# Side-chain requirements of a minibinder for an archaeal ParB/Sulfiredoxin domain

A surface that mixes aliphatic side chains with lysines, arginines and exposed backbone poses a chemical problem: a binder must cover the nonpolar groups without leaving the polar ones stripped of water and unpaired. Here a 93-residue minibinder meets such a site on an archaeal ParB/Sulfiredoxin domain-containing protein. However plausible they seem, the structures and binding effects described are predictions, not measurements.

Target sequence: MERASPSKASKLKIALEGLHDVKIRGRTGKIPIENLMPTQKMIYADELQGREYEIKKGLAEPIIVIKKKDYHVLIDGHHRVIAALRLGIKELDAHILEMDRDVELGIEKTAREQGLRTPDDIEIIDYAHHPLVEITTRLLKRNENASDTR

Starting binder: MNELLRDILELLFSDSGKASEEVDEDGTVTFTLELYDPETDKLFTLTFTIKKKNGTFDVTIDNGDDSVTVTFSPDDVDELLIFLIDVVDYFNR

The predicted pose of the binder on its target:
């Protein structure tokens, strides 16, 4: 039984409880991954090989999702989800966070505006990248969209 | 809201061991992350400056060579917090 990293899921719980003034209940369990709502539009092909290896060896960290009434929002683990789907795996271990009120998160709203509904909507970028560039590029692309006058 | 964000940031990062935080007199929060890049085998620093404006927050990210500023509002500031948690988790060494 793989253990979730409580530090990241716990930090997400703390941040969202504080910001939205809600209580969040966390649990771990297996979750179907084909219909998770993504919050990242792009992932990188070179990282998928590492995630496939980790999944095959039983070393993959649980993904993190926020449970809604009729769907789950994928917060962490986009590479693992795509890697698992490529391997024909239909479920992954997850930290499942559930708020005690129905709050639409900003990250969720942004994902909908980008047309993200299921993992099929994720683009795979197959050039080499520095991990820092990936992380900051997500934030930079948000800024370009927000300030675009069209 | 700026005090709320500071309190959350202190709670999230007080135990990281690789972060430091400074708050100036106008409520601008500057925190610095000392991170390890395994590809270059070197330490590097990211500096985040959060400046409150009328109803929004400007976040400047500086890596020593380049900087970028992104604006958040109370409606979407959870994106900032999730991003910072991702950064610290990825480079947590």
């Amino acid at each position: 039984m793989e253990r979730a990293s409580p530090s990241k899921a716990s930090k997400l719980k703390i941040a969202l409880e504080g910001l939205h003034d809600v209580k969040i209940r966390g649990r771990t369990g297996k979750i179907p991954i084909e219909n998770l709502m993504p919050t990242q539009k792009m992932i990188y092909a070179d990282e998928l090989q590492g995630r496939e290896y980790e999944i095959k060896k039983g070393l993959a960290e649980p993904i993190i999702v926020i449970k809604k009434k009729d769907y789950h929002v994928l917060i962490d683990g986009h590479h693992r989800v795509i890697a698992a789907l490529r391997l024909g795996i239909k479920e992954l271990d997850a930290h499942i966070l559930e708020m005690d009120r129905d709050v639409e998160l900003g990250i969720e709203k942004t994902a909908r505006e980008q047309g993200l509904r299921t993992p099929d909507d994720i683009e795979i970028i197959d050039y080499a990248h520095h991990p820092l560039v990936e992380i900051t590029t997500r934030l930079l692309k948000r800024n370009e969209n927000a300030s675009d006058t069209r | 809201m700026n005090e709320l964000l500071r309190d959350i940031l202190e709670l999230l990062f007080s135990d990281s061991g690789k972060a430091s935080e400074e708050v100036d007199e106008d409520g601008t929060v500057t925190f610095t992350l000392e991170l390890y890049d395994p590809e270059t085998d070197k330490l590097f620093t990211l500096t985040f400056t959060i400046k409150k404006k009328n109803g929004t927050f400007d976040v400047t990210i500086d890596n020593g060579d380049d900087s970028v500023t992104v604006t958040f509002s109370p409606d979407d500031v959870d994106e900032l917090l999730i991003f910072l948690i991702d950064v610290v988790d990825y480079f947590n060494r």

Each step modifies the best design so far and is compared with it; substitutions carry forward only where stated. Residues belong to the binder unless assigned to the target.

## The second helix and the adjoining sheet

The first step changes Phe44 to Leu, Phe72 to Tyr and Glu79 to Tyr. Phe44 rests on target Leu132 and Phe72 on target Leu139 and Arg142, while Glu79 hydrogen-bonds to target Thr110 and pairs with target Arg142. The combination is predicted to destabilize the complex. The binder shifts, Tyr72 has no stable partner, and Tyr79 reaches the backbone of target Thr39 but forms no salt bridge. Either loss could contribute.

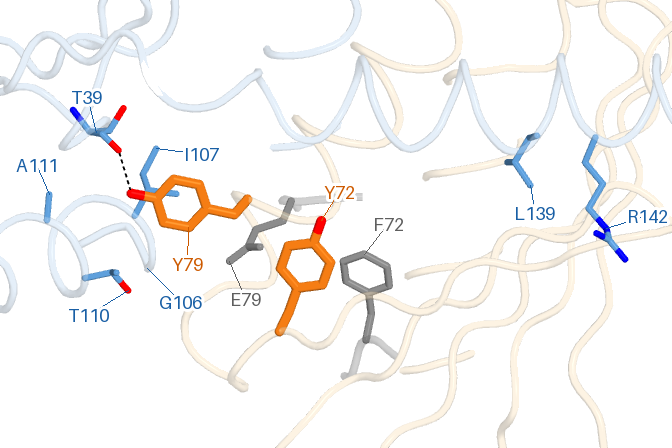
Glu79 to Tyr and Phe72 to Tyr near target Thr39, Thr110, Leu139 and Arg142, with old side chains gray, new ones orange and target residues blue. Each close-up shows one of several predicted models, with close polar atoms joined by dashes; the text counts only contacts that most of the models share.

Glu79 to Leu, made alone, replaces the same partner of target Thr110 and Arg142. Predicted affinity is essentially unchanged. Leu79 touches target Ile107, and in the shifted complex Asp37 pairs with target Arg142, perhaps compensating for the missing carboxylate.

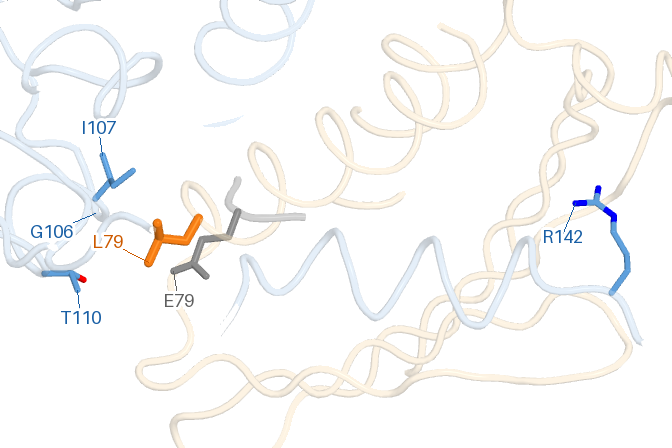
Glu79 to Leu beside target Gly106, Ile107, Thr110 and Arg142.

Next come Glu39 to Asp, Ile61 to Thr and Phe72 to Gly. Glu39 only grazes target His130 and Pro131, whereas both strand residues cover target Leu139. Predicted affinity falls sharply, and the binder cannot be placed reliably. Lost nonpolar surface and a strand loosened by glycine are plausible causes.

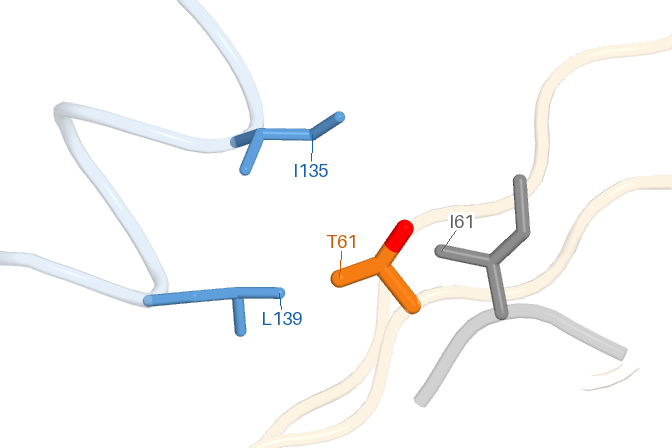
Ile61 to Thr with target Ile135 and Leu139.

## Contacts along both helices

Leu4 to Asn alters a first-helix residue that brushes target Gly18 and Leu19. The variant comes out about level in the prediction. Asn4 still skims target Gly18, suggesting that the leucine contributes little here.

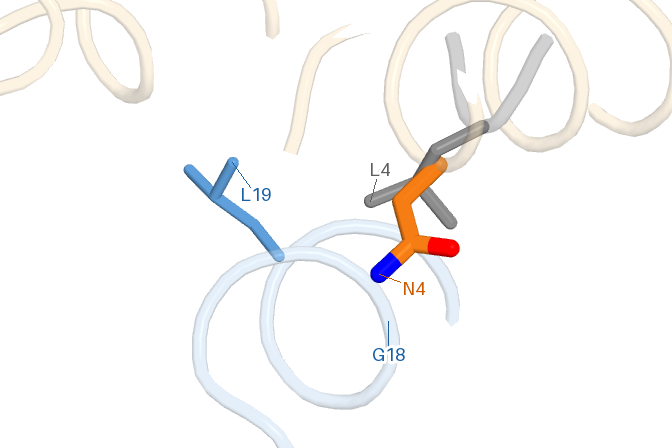
Leu4 to Asn near target Gly18 and Leu19.

Another step combines Leu12 to Phe, Val77 to Ala and Tyr90 to Phe. Leu12 lies against target Lys11 and Ile14, Val77 against target Leu19, and Tyr90 against target Pro131 and Ile135. These substitutions are expected to reduce affinity. Phe90 moves to target Leu132 and Thr136, and Ile8 leaves target Gly18 and Leu19. Redistributing bulk may seat the helices less well.

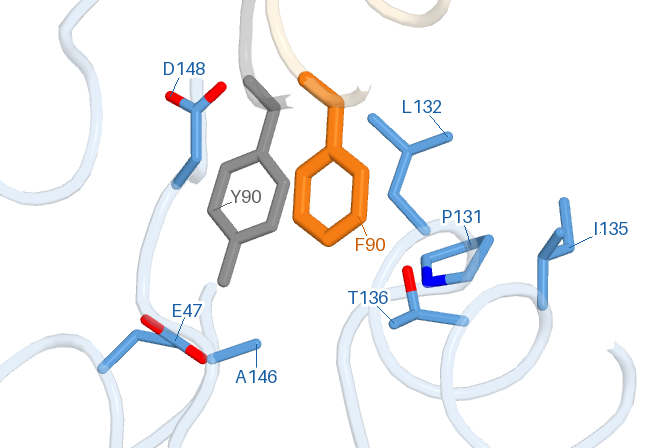
Tyr90 to Phe among target Pro131, Leu132, Ile135 and Thr136.

Three aspartates then change together: Asp76 to Glu, Asp78 to Asn and Asp89 to Glu. Asp76 pairs with target Arg142, Asp89 with target Lys8, and Asp78 hydrogen-bonds to the backbone of target Gly106 and Ile107. Predicted affinity decreases greatly. Glu76 has no lasting contact, and Glu89 switches to target Lys11. Asn78 keeps the backbone bonds and adds one to target His20, but a neutral amide may suit this spot, the start of a target helix, less well than an anion.

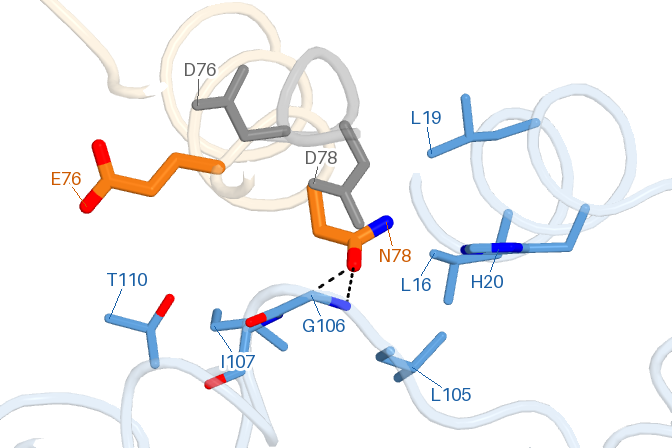
Asp78 to Asn and Asp76 to Glu near target His20, Gly106, Ile107 and Thr110.

Leu12 to Lys, Asp86 to Glu and Tyr90 to Glu replace, respectively, a neighbor of target Lys11 and Ile14, a salt-bridge partner of target Lys8 and Arg138, and the ring on target Pro131 and Ile135. This design comes out far behind in the prediction. Lys12 sits near target Lys11, Glu86 loses both bridges while staying close to target Asp76, and Glu90 keeps only target Pro131. Repulsion between like charges probably compounds the lost packing.

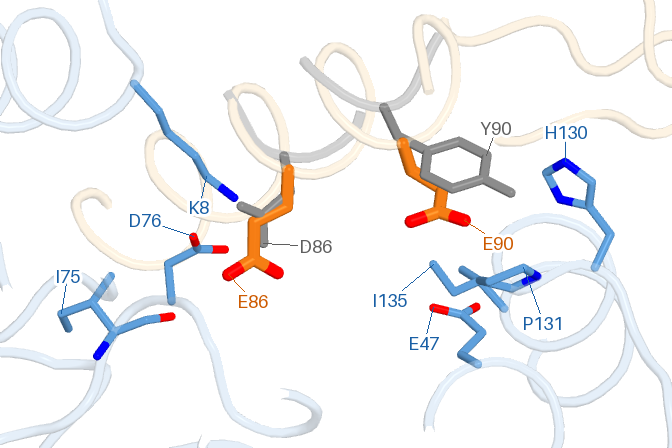
Asp86 to Glu and Tyr90 to Glu with target Lys8, Asp76, Pro131 and Ile135.

Leu4 to Phe enlarges the residue at the fringe of target Gly18 and Leu19. Predicted affinity falls. The ring settles onto both, but Ile8 loses them, so the added bulk seems to displace an existing contact.

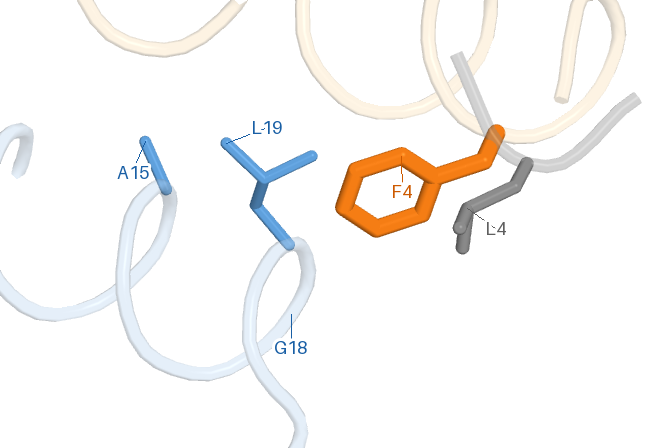
Leu4 to Phe beside target Ala15, Gly18 and Leu19.

## The ends of the second helix and nearby loops

The following step makes Ile8 to Val, Asp78 to Glu and Phe91 to Leu. Ile8 covers target Ala15, Gly18 and Leu19, Asp78 holds the backbone of target Gly106 and Ile107, and Phe91 meets target Leu132. Predicted affinity hardly moves. Glu78 keeps those bonds and adds target His20, and Leu91 moves to target Leu140, but Val8 falls short of target Leu19. Gains and losses may cancel.

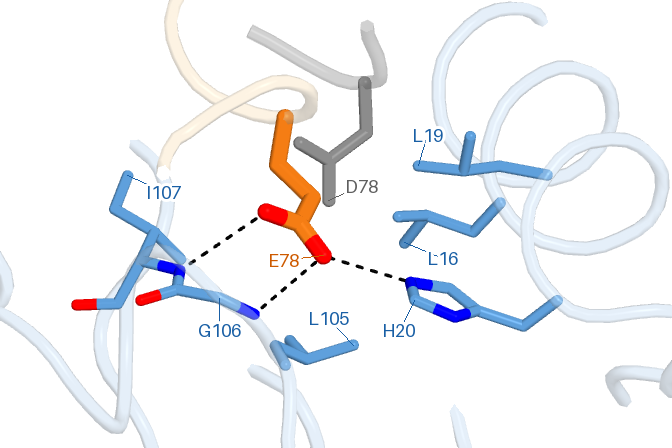
Asp78 to Glu among target Leu19, His20, Leu105, Gly106 and Ile107.

Asp78 to Glu and Phe91 to Leu recur with Asp66 to Glu, at a loop position lacking a consistent partner. This set is predicted to stabilize the complex, and all three substitutions are kept. Glu78 again bonds to target His20 and the backbone, while lying against target Leu16, Leu19, Leu105 and Ile107. As the binder shifts, Leu91 and Phe44 meet target Leu140, and Asn63 engages target Leu139. Glu66 makes only glancing contact, so retaining Ile8 may explain the difference from the previous step, although neither factor is isolated.

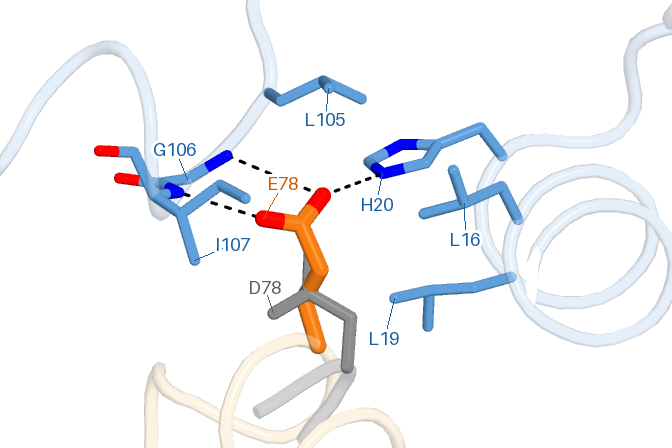
Asp78 to Glu with target Leu16, Leu19, His20, Gly106 and Ile107.

Asn63 to Thr changes the loop residue that now lies on target Leu139 and hydrogen-bonds to its backbone. No appreciable change in affinity is expected. Thr63 preserves the packing without the bond, which therefore appears dispensable or offset by new contacts nearby.

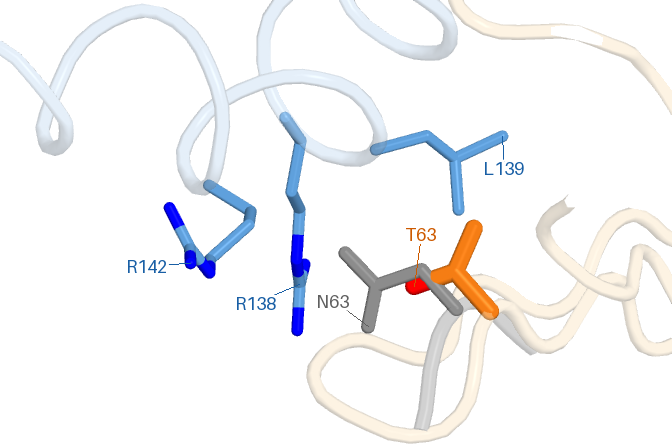
Asn63 to Thr near target Arg138, Leu139 and Arg142.

Val77 to Ala, Glu78 to Gln and Ile85 to Val all fall in the second helix. Val77 touches target Leu19, Glu78 links target His20 with the target backbone, and Ile85 contacts target Lys8, Lys11 and Leu12. Together they are predicted to destabilize the complex severely. No dependable arrangement emerges, so blaming the lost charge and smaller nonpolar side chains remains an inference.

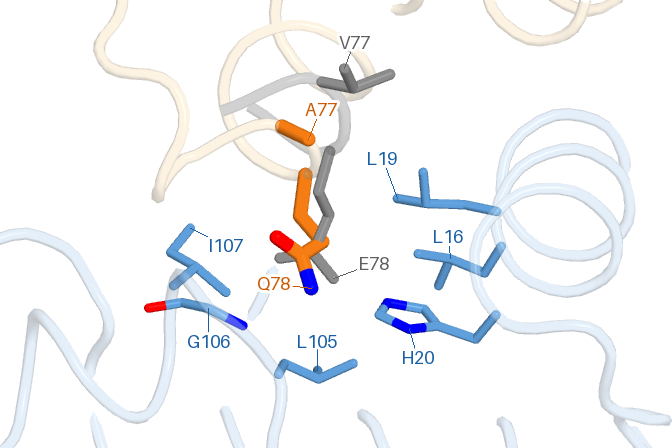
Glu78 to Gln and Val77 to Ala with target Leu19, His20, Gly106 and Ile107.

Asp76 to Asn neutralizes a loop residue that has no persistent target contact in the best design so far. Predicted affinity rises, and the substitution is carried forward. Asn76 lies against target Gly106 and Ile107 and hydrogen-bonds to the latter's backbone. An amide can probably approach the site held by Glu78 more easily than a second negative charge can.

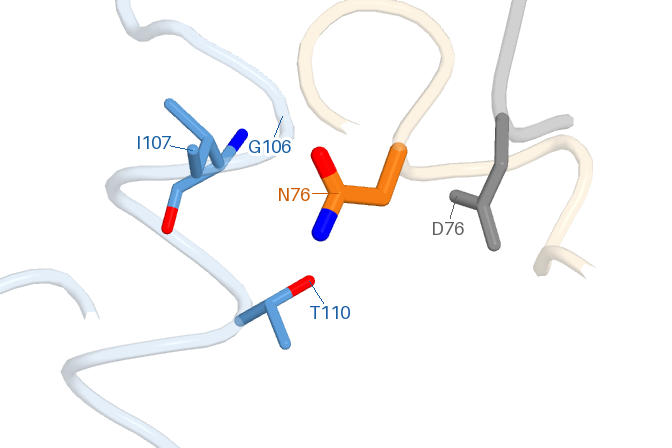
Asp76 to Asn beside target Gly106, Ile107 and Thr110.

Tyr90 to Arg replaces a residue that now touches target Thr136 and Glu144 and bonds to the backbone of target Ala146. The prediction puts the two designs roughly even. Arg90 rests on target Leu132 and Thr136, its long chain perhaps standing in for the ring.

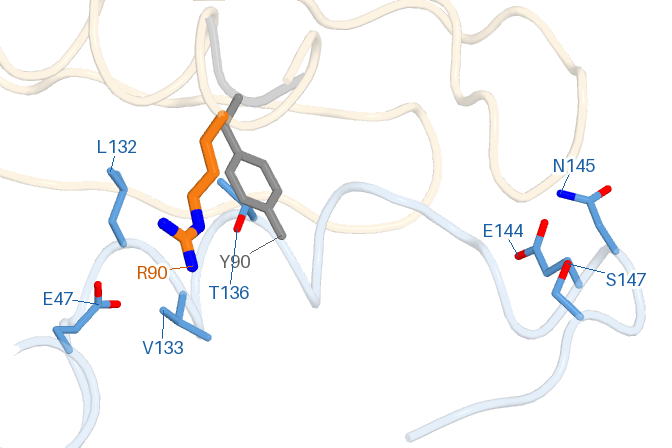
Tyr90 to Arg near target Leu132, Thr136 and Glu144.

## The charged rim and the nonpolar center

Leu12 to Gln, Asp65 to Arg and Asn76 to Tyr are made together. Leu12 contacts target Lys11, Ile14 and Ala15, Asp65 pairs with target Lys141, and Asn76 bonds to target Ile107. They are expected to reduce affinity substantially. Gln12 gains a bond to the backbone of target Lys11, but Arg65 faces a like charge and Tyr76 trades its backbone bond for contact with target Thr110. The latter two changes seem the likelier causes.

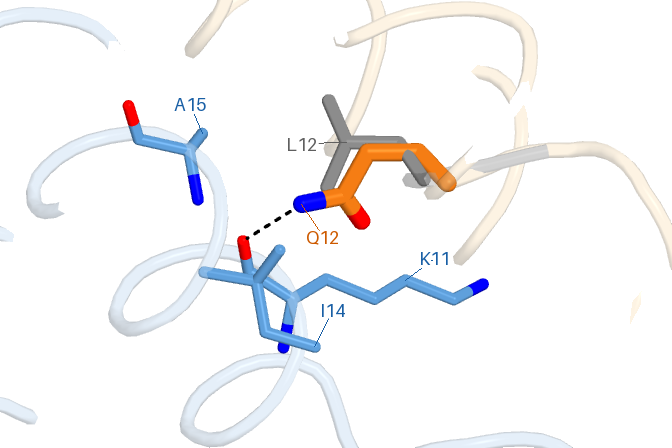
Leu12 to Gln with target Lys11, Ile14 and Ala15.

A further step introduces Leu4 to Lys, Leu11 to Phe and Lys42 to Arg. Leu4 currently touches target Leu19 and Leu11 target Ile14, while Lys42 has no regular partner. Predicted affinity increases, and all three are retained. Lys4 forms a salt bridge with target Asp21, and Phe11 spans target Lys11 and Ile14, which Leu12 relinquishes. Arg42 remains unengaged, so the gain probably arises in the first helix.

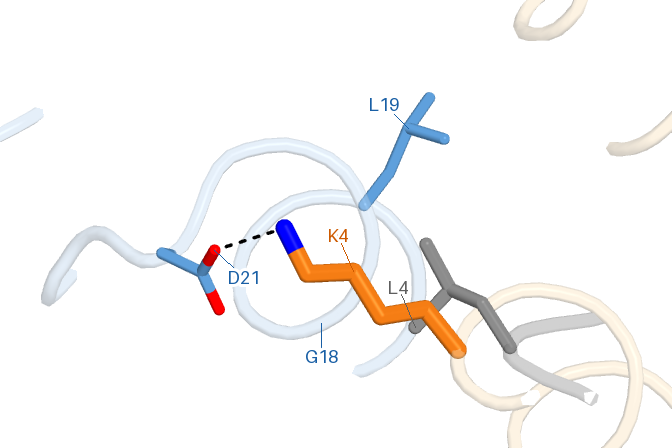
Leu4 to Lys near target Gly18, Leu19 and Asp21.

Ile61 to Glu, Glu78 to Gln and Ile85 to Tyr alter, in turn, the cover over target Ile135 and Leu139, the carboxylate at target His20, Gly106 and Ile107, and the contact with target Lys8, Lys11 and Leu12. The variant comes out far behind in the prediction. Its placement is too uncertain to assign contacts, but a charge on a nonpolar patch, a neutralized position 78 and an oversized ring could each contribute.

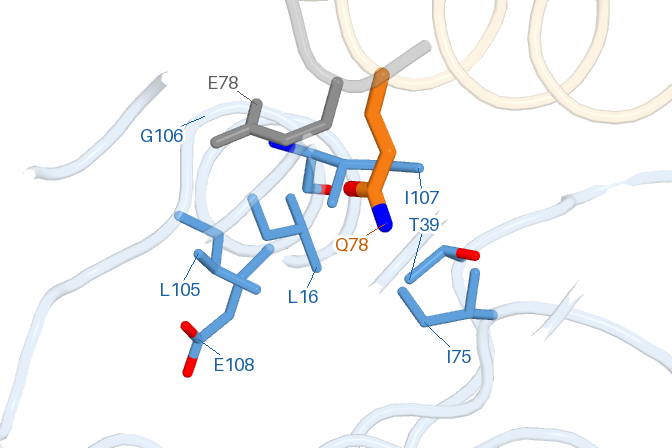
Glu78 to Gln, with the variant laid onto the earlier design's pose, near target Leu16, Leu105, Gly106 and Ile107.

## The interface as a whole

The best design overall carries Leu4 to Lys, Leu11 to Phe, Lys42 to Arg, Asp66 to Glu, Asp76 to Asn, Asp78 to Glu and Phe91 to Leu. It comes out far ahead of the start in the prediction, with a confidently modelled interface.

Final binder: MNEKLRDILEFLFSDSGKASEEVDEDGTVTFTLELYDPETDRLFTLTFTIKKKNGTFDVTIDNGDESVTVTFSPDNVEELLIFLIDVVDYLNR

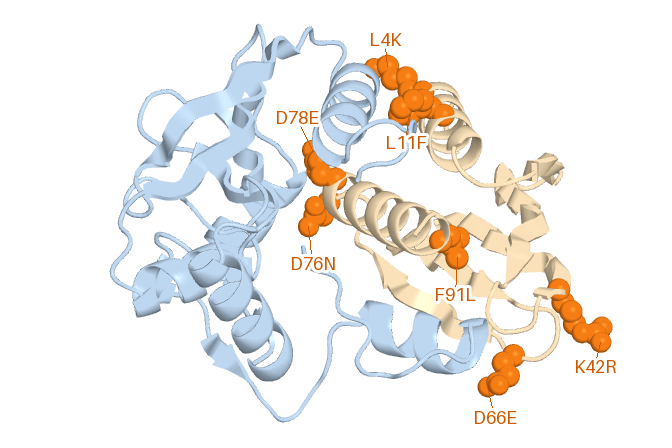
The final complex, with the target pale blue, the binder pale orange and side chains that differ from the start as orange spheres.

The predictions favor nonpolar coverage of two target helices. Ile8, Phe11, Val77 and Ile85 cover the target from Lys8 to Leu19, while Phe44, Ile61, Val68, Phe83, Val87, Tyr90 and Leu91 cover it from Leu132 to Leu140. At the backbone of target Gly106 and Ile107, they favor a carboxylate at position 78, long enough to reach target His20, beside a small neutral amide at 76. Of the retained substitutions, only that amide shows its benefit in isolation. Around the rim, complementary charges pair Lys4 with target Asp21, Glu66 with target Arg138 and Lys141, Asp86 with target Lys8, and Asp15 and Asp89 with target Lys11.

Thr63, Leu79 and Arg90 are each tolerated where tried, whereas phenylalanine at position 4 is disfavored. On the less direct evidence of combined substitutions, the predictions also argue against neutralizing position 78, making 61 polar, resizing 85, or placing positive charges beside target Lys11 and Lys141.